The target was a DUF1902 domain-containing protein from Burkholderiales.

Target sequence: MYRFIRTATVKNAAQIPSALAFAAQVTAHLNKSYAMNMQFGVEQFGSPRIHWYFDADSLDKMQQINEKLMADRDYGGLLEKYRDVWVDGATHDTVVRLA

Starting nanobody, numbered sequentially along the chain: EVQLLESGGGLVQPGGSLRLSCAASGFSSGIVILSWVRQAPGKGPEWVSGIVVQFDYPYYADSVQGRFTISRDNSKNTLYLQMNSLRAEDTAVYYCARIEIPPIPSTPDDGMFYSRGQGTLVTVSS

Predicted structure:
């Protein structure tokens, strides 16, 4: 079992509603389209960061989803609509093997 | 039906304090942000503070950070704004606002619903 984690930093306080709109919409889209169990949360201390995570049985399944996302026009549209919400270069992806 | 009713405005001296209240009723299946927006005479609206209800996450405009505290009472559906160290430039009509963010994606529209009350006047003057 592997967990994918994406962390992104909201550019400033005025962008928090838009960041949450993106988080809600992209999470709903990914769960509906790819049967993911993706969730997100808001970091409670420090910088305003949003964390997304989901679990997959194998790295191959993660790669298959990633390939489909690259061709997903609705996903690409969400990324473009909310591109100015996030701090550039502050998005981090991590894959963890669960015990 | 969403209903927003502000109270607690008044006249206060510089350096003084006030607590604004907002009775905020209505249900949502999505993310709810409760916020305060103010409008000074002859100026456009200015966002002051918000709280993301589902995450109990308060956030502030730079102009009020450290002086104002947003909070809410879950049992009473009431939003508060504690305003300390008030300055003349804080004089404005203060509005309680509610943003509802549904979880379902909305291509061409952003899908947010915005509601605002009628406001409460805060005057900071000698």
């Amino acid at each position: 079992m592997y967990r994918f984690i994406r962390t992104a930093t909201v550019k400033n306080a005025a962008q928090i509603p838009s960041a949450l709109a993106f988080a809600a919409q992209v999470t709903a889209h990914l769960n509906k389209s790819y049967a993911m169990n993706m969730q997100f949360g808001v970091e409670q201390f420090g910088s305003p960061r949003i964390h997304w995570y989901f679990d997959a049985d194998s790295l191959d399944k993660m790669q298959q989803i990633n390939e489909k996302l690259m061709a997903d026009r609705d996903y690409g549209g969400l990324l473009e609509k909310y591109r100015d919400v996030w701090v550039d270069g502050a998005t981090h992806d991590t894959v963890v093997r669960l015990a | 039906e969403v209903q927003l009713l502000e109270s607690g405005g008044g006249l206060v001296q510089p350096g003084g304090s006030l607590r604004l209240s907002c009775a905020a009723s209505g249900f949502s299946s999505g993310i709810v942000i409760l916020s305060w927006v103010r409008q000074a005479p002859g100026k456009g609206p200015e966002w002051v503070s918000g709280i993301v209800v589902q995450f109990d996450y308060p956030y502030y405009a730079d102009s009020v950070q450290g002086r104002f505290t947003i909070s809410r009472d879950n049992s009473k559906n009431t939003l508060y704004l504690q305003m300390n160290s008030l300055r003349a430039e804080d004089t404005a009509v203060y509005y309680c606002a509610r943003i509802e963010i549904p979880p379902i994606p909305s291509t061409p529209d952003d899908g947010m619903f915005y509601s605002r009350g009628q406001g409460t006047l805060v005057t900071v003057s000698s």

All structures and effects on binding described here were computed rather than measured.

The first candidate, F55H in CDR2 with I99W in CDR3, was strongly disfavored by the calculation. Binder Phe55 had rested on the target's strand residues Phe40, Gly41 and Val42, with a backbone hydrogen bond to Gln44, while binder Ile99 had only grazed target Pro17. The variant could not be placed reliably, perhaps because of the more polar histidine or the bulkier tryptophan.

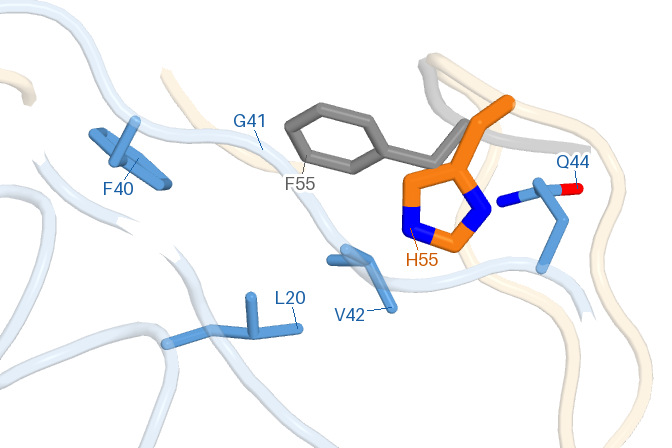
F55H overlaid on the earlier pose, with the old side chain gray, the new one orange, and target Leu20, Phe40, Gly41, Val42 and Gln44 blue. Only one of the repeated predictions is pictured each time, with dashes for its possible hydrogen bonds; only those that persist from model to model count as bonds in the text.

With P105L and D109T in CDR3, predicted binding was greatly reduced. Binder Pro105 had lain against the target's helical Gln25 and Ala28, and binder Asp109 had brushed target Lys81. No dependable complex emerged; losing the rigid proline or a negative charge near the lysine may have contributed.

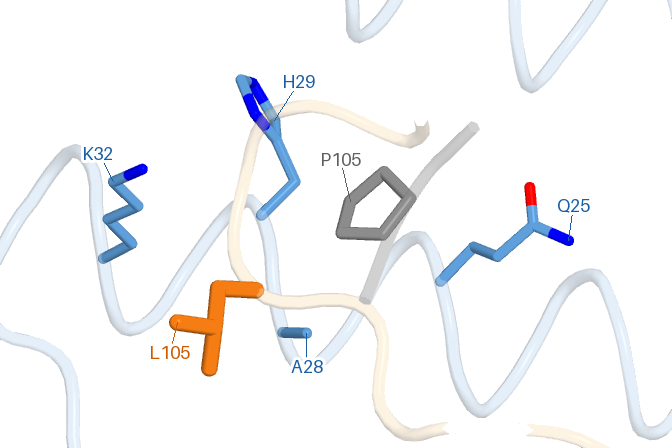
P105L on the earlier pose, beside target Gln25, Ala28, His29 and Lys32.

The CDR3 edits I104K and M112R were expected to enhance affinity, and this candidate became the running best. Binder Ile104 had made marginal contact with target Ala28, as had binder Met112 with target Pro17 and Ala21. Neither new side chain found a consistent partner, and binder Ile31 lost its contact with target Leu20, so the contacts did not explain the gain.

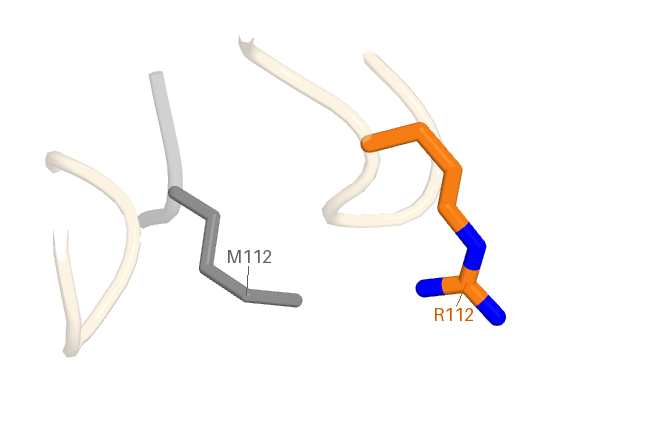
M112R, with the old binder overlaid on the new pose.

The calculation heavily disfavored I33Y in CDR1 combined with Y57N in CDR2. Binder Ile33 had sat against target Pro17 and binder Tyr57 against target Val42, but the variant had no well-defined placement. Added bulk at the first site or less nonpolar surface at the second could have spoiled the fit.

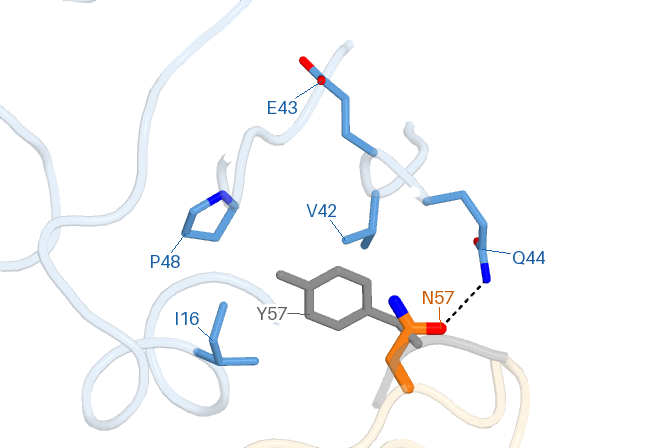
Y57N among target Ile16, Val42, Glu43, Gln44 and Pro48.

F55E and Y59W, both in CDR2, were expected to reduce affinity sharply. Glutamate put a charge where binder Phe55 had covered a largely nonpolar target strand, and tryptophan enlarged the ring with which binder Tyr59 had met target Ala13 and Ile16. Either might explain why the modelled complex became uncertain.

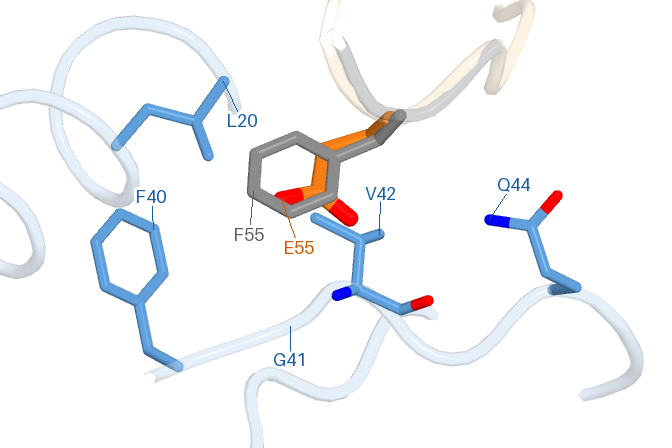
F55E on the earlier pose, facing target Leu20, Phe40, Gly41, Val42 and Gln44.

For D56G in CDR2 with R112I in CDR3, predicted binding was much reduced, and no reliable arrangement was found. Binder Asp56 had only skimmed target Gln44, and binder Arg112 had lacked a stable partner, so the contacts offered little explanation. Glycine may have loosened the loop beside binder Phe55.

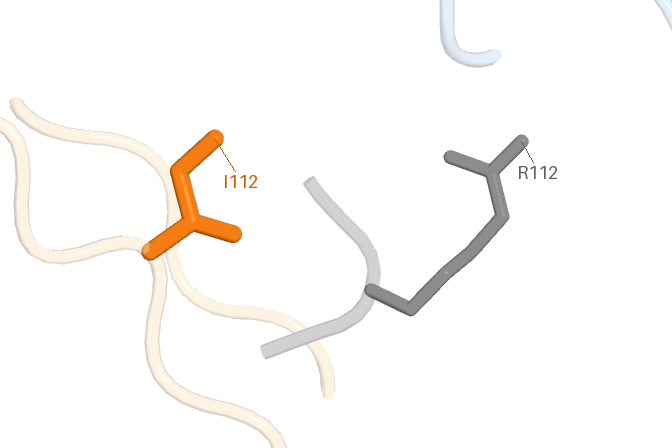
R112I, with the variant overlaid on the earlier pose.

A candidate carrying F55S and Y57I was strongly disfavored by the calculation. It removed two CDR2 aromatic rings that had both leaned on target Val42. Its placement was unresolved, possibly because a small serine and a branched isoleucine could not cover the strand as the flat rings had.

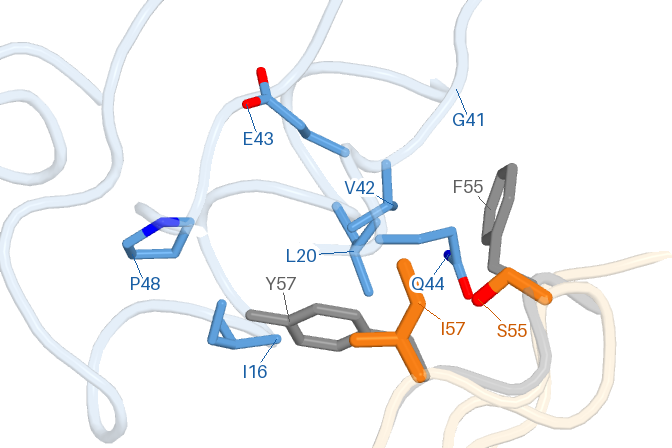
F55S and Y57I on the earlier pose, near target Ile16, Leu20, Gly41, Val42 and Gln44.

Pairing I33W with Y59M greatly reduced predicted binding and left no trustworthy complex. Binder Ile33 and Tyr59 had shared one helical stretch of the target, the former at Pro17 and the latter at Ala13 and Ile16. Tryptophan may have been too large there, and flexible methionine may have been a poor substitute for a ring.

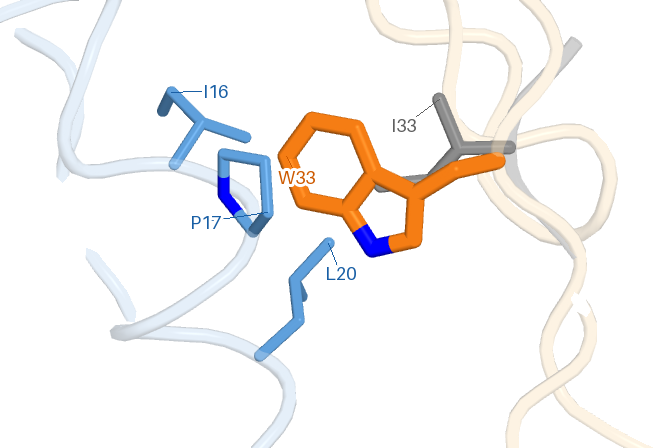
I33W on the earlier pose, with target Ile16, Pro17 and Leu20.

F55D in CDR2 and I101Y in CDR3 were expected to reduce affinity by a wide margin. Aspartate replaced the ring on the target strand with a charge that is costly to bury. Tyrosine plausibly needed more room than binder Ile101 had occupied against target Leu20 and Ala21, though the modelled geometry was too uncertain to check either idea.

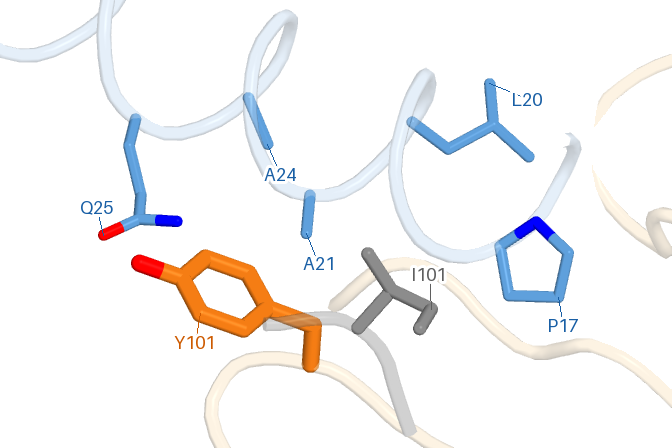
I101Y on the earlier pose, alongside target Pro17, Leu20, Ala21, Ala24 and Gln25.

The combination of I33D and Y57L was heavily disfavored by the calculation, with no settled binding mode. Aspartate brought a charge to the binder's nonpolar contact with target Pro17. Leucine preserved hydrophobic character at the position facing target Val42, but may have lacked the reach of tyrosine.

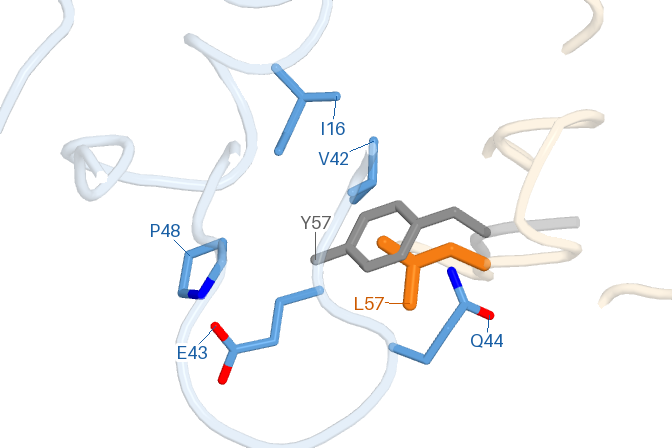
Y57L near target Ile16, Val42, Glu43, Gln44 and Pro48.

When F55L was paired with Y59Q, predicted binding was severely reduced. The binder gave up its rings at the target strand and at target Ala13 and Ile16, and could no longer be positioned with confidence. Leucine may have covered too little surface, or glutamine may have been too polar.

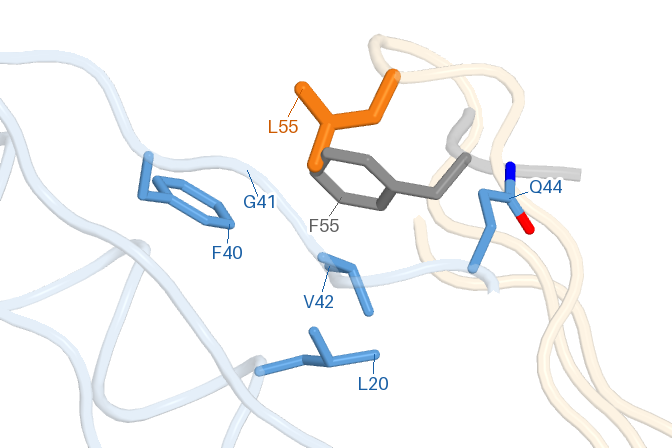
F55L beside target Leu20, Phe40, Gly41, Val42 and Gln44.

F55W with Y59L was likewise expected to reduce affinity greatly. Both binder positions stayed hydrophobic and position 55 stayed aromatic, yet no credible complex resulted. This suggested that size and shape mattered at one or both sites, beyond nonpolar character alone.

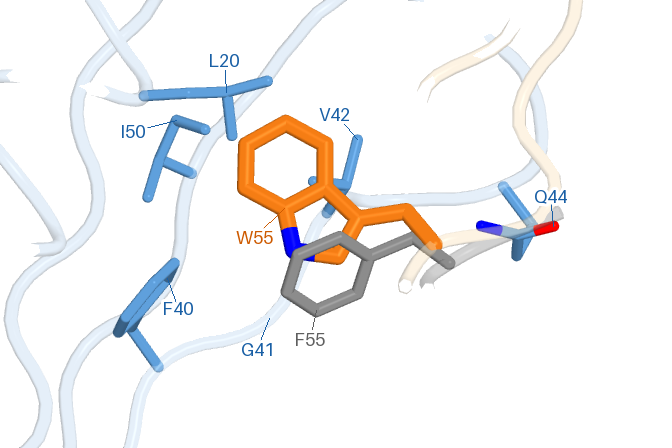
F55W on the earlier pose, among target Leu20, Phe40, Gly41, Val42, Gln44 and Ile50.

The CDR3 pair T107I and F113T was favored by the calculation and joined I104K and M112R in the running best. Binder Thr107 had held no lasting contact, whereas Ile107 nestled against target His29 and Leu78. Binder position 113 had no regular partner before or after. Elsewhere, binder Ile31 and Ile33 regained target Leu20, and binder Ile99 engaged target Pro17. The added hydrophobic contact at 107 was a plausible cause, although the two edits were not tested separately.

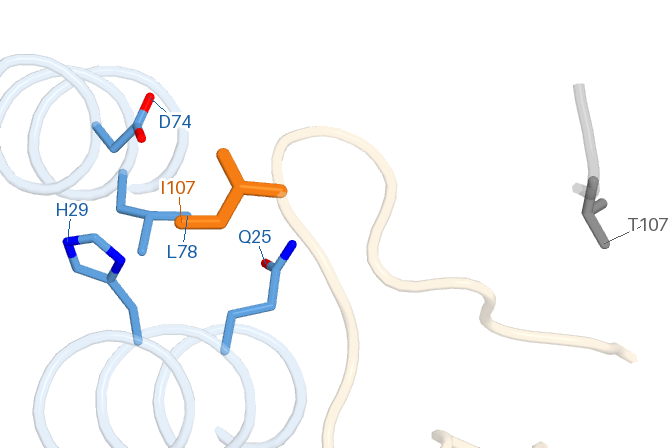
T107I, with the old binder on the new pose, near target Gln25, His29, Asp74 and Leu78.

With P103Y and P108D, also in CDR3, predicted binding was improved, and both edits were carried forward. Binder Pro103 had lacked a steady partner, and Tyr103 only grazed target Ala24 and Ala28. Binder Asp108 merely brushed target Gln25 and Lys81, to which Pro108 had made backbone hydrogen bonds.

The new packing lay elsewhere. Binder Ile101 reached target Pro17, and binder Ile107 added contact with target Asp74 and a backbone hydrogen bond to Gln25, while binder Asp110 lost its contact with that glutamine. Replacing the prolines may have let the loop settle differently against the helices.

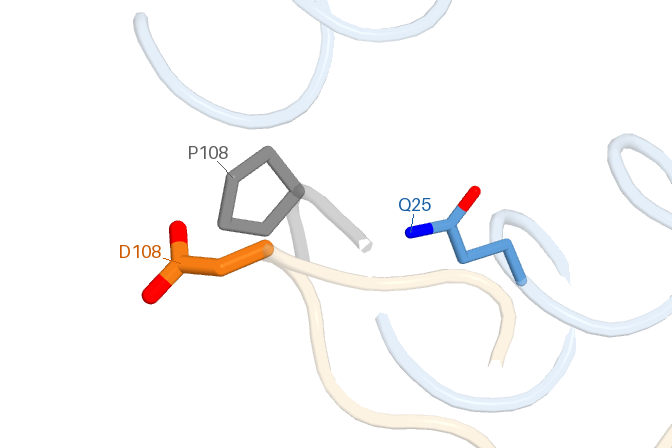
P108D next to target Gln25.

S28T in CDR1 with R112I in CDR3 was expected to reduce affinity, so the running best stood. Neither residue at binder position 28 engaged the target consistently. By now, however, binder Arg112 hydrogen-bonded to target Ser18 and lay against Ala21; isoleucine, with no side-chain donor, kept only a faint touch on Ala21. Binder Asp110 also lost its contact with target Ala21 and its hydrogen bond to Tyr82. These losses pointed to R112I as the likelier cause.

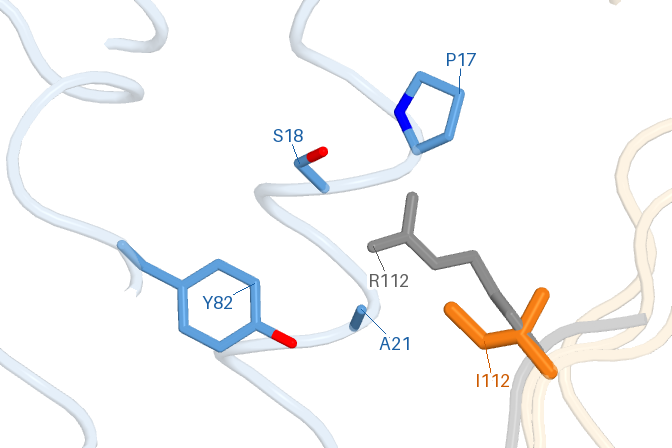
R112I with target Pro17, Ser18, Ala21 and Tyr82.

Y57S in CDR2 together with P105I in CDR3 was strongly disfavored by the calculation. Binder Ser57 still met target Val42 and added a hydrogen bond to Gln44. Binder Pro105 had rested on target Ala24 and Gln25, but Ile105 instead met target His29, Asp74 and Leu78. Binder Ile107 lost target His29, Asp74 and its bond to Gln25.

The loop appeared to have slipped along the target, perhaps for want of the proline's constraint. New backbone hydrogen bonds from binder Ser106 and Asp109 to target Lys81, and closer contact between binder Tyr103 and target Ala24, did not compensate.

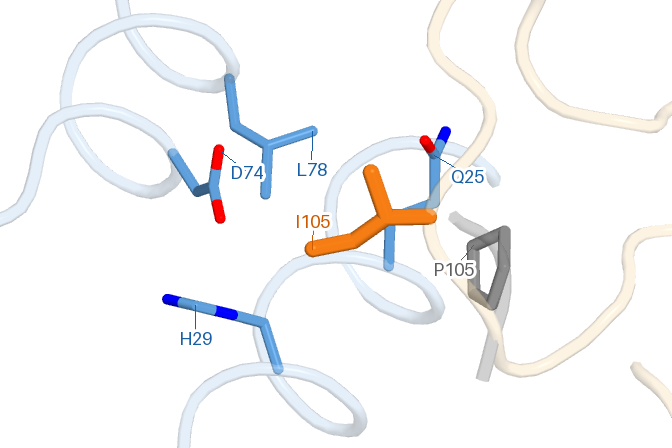
P105I, with the old binder on the new pose, beside target Gln25, His29, Asp74 and Leu78.

For the candidate with F55S and I101M, predicted binding was greatly reduced and the placement was unreliable. Binder Phe55 had covered target Gly41 and Val42, and binder Ile101 had fitted against target Pro17, Leu20 and Ala21. Losing the ring, or trading a branched side chain for a more flexible one, probably undermined that packing.

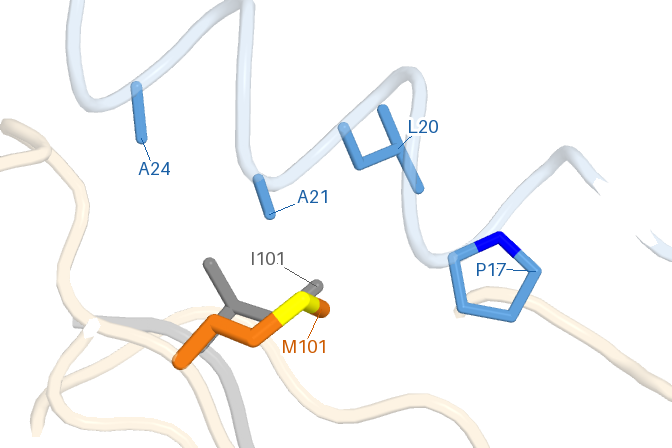
I101M on the earlier pose, facing target Pro17, Leu20, Ala21 and Ala24.

The best design overall carried I104K, M112R, T107I, F113T, P103Y and P108D, all in CDR3. Its predicted binding was greatly improved over the start, and its interface was modelled with confidence.

Final sequence: EVQLLESGGGLVQPGGSLRLSCAASGFSSGIVILSWVRQAPGKGPEWVSGIVVQFDYPYYADSVQGRFTISRDNSKNTLYLQMNSLRAEDTAVYYCARIEIPYKPSIDDDGRTYSRGQGTLVTVSS

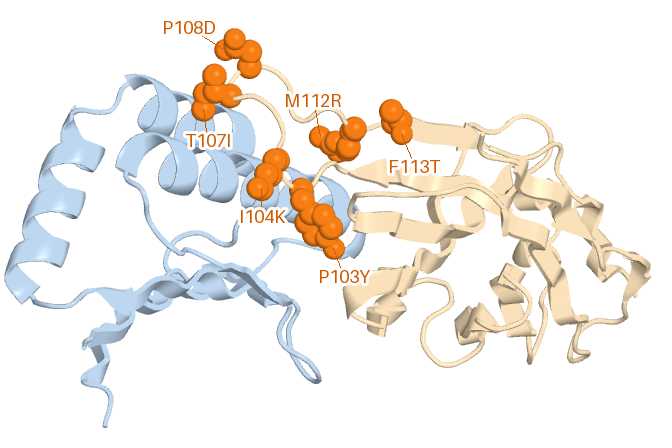
The whole final complex, with the target pale blue, the binder pale orange, and side chains that differ from the start as orange spheres.

The predictions favored a binder that covered the target's nonpolar helix and strand surfaces with closely fitting side chains. Binder Ile31, Ile33, Val52, Ile99 and Ile101 supplied branched aliphatic groups around target Pro17 and Leu20. The aromatic binder residues Trp47 and Tyr59 met target Ala13, while binder Phe55 and Tyr57 covered the strand at target Val42. In CDR3, the favored arrangement kept Pro105, placed a hydrophobic residue at 107 toward target His29 and Leu78, and offered hydrogen bonds from binder Asp110 and Arg112 to target Tyr82 and Ser18, respectively.

Every candidate that altered binder position 33, 55, 57, 59, 101 or 105 was strongly disfavored, although paired edits left the individual contributions uncertain. The predictions thus favored refining the CDR3 positions around this core, keeping Arg112, and avoiding charge, extra bulk or the loss of aromatic rings within the core itself.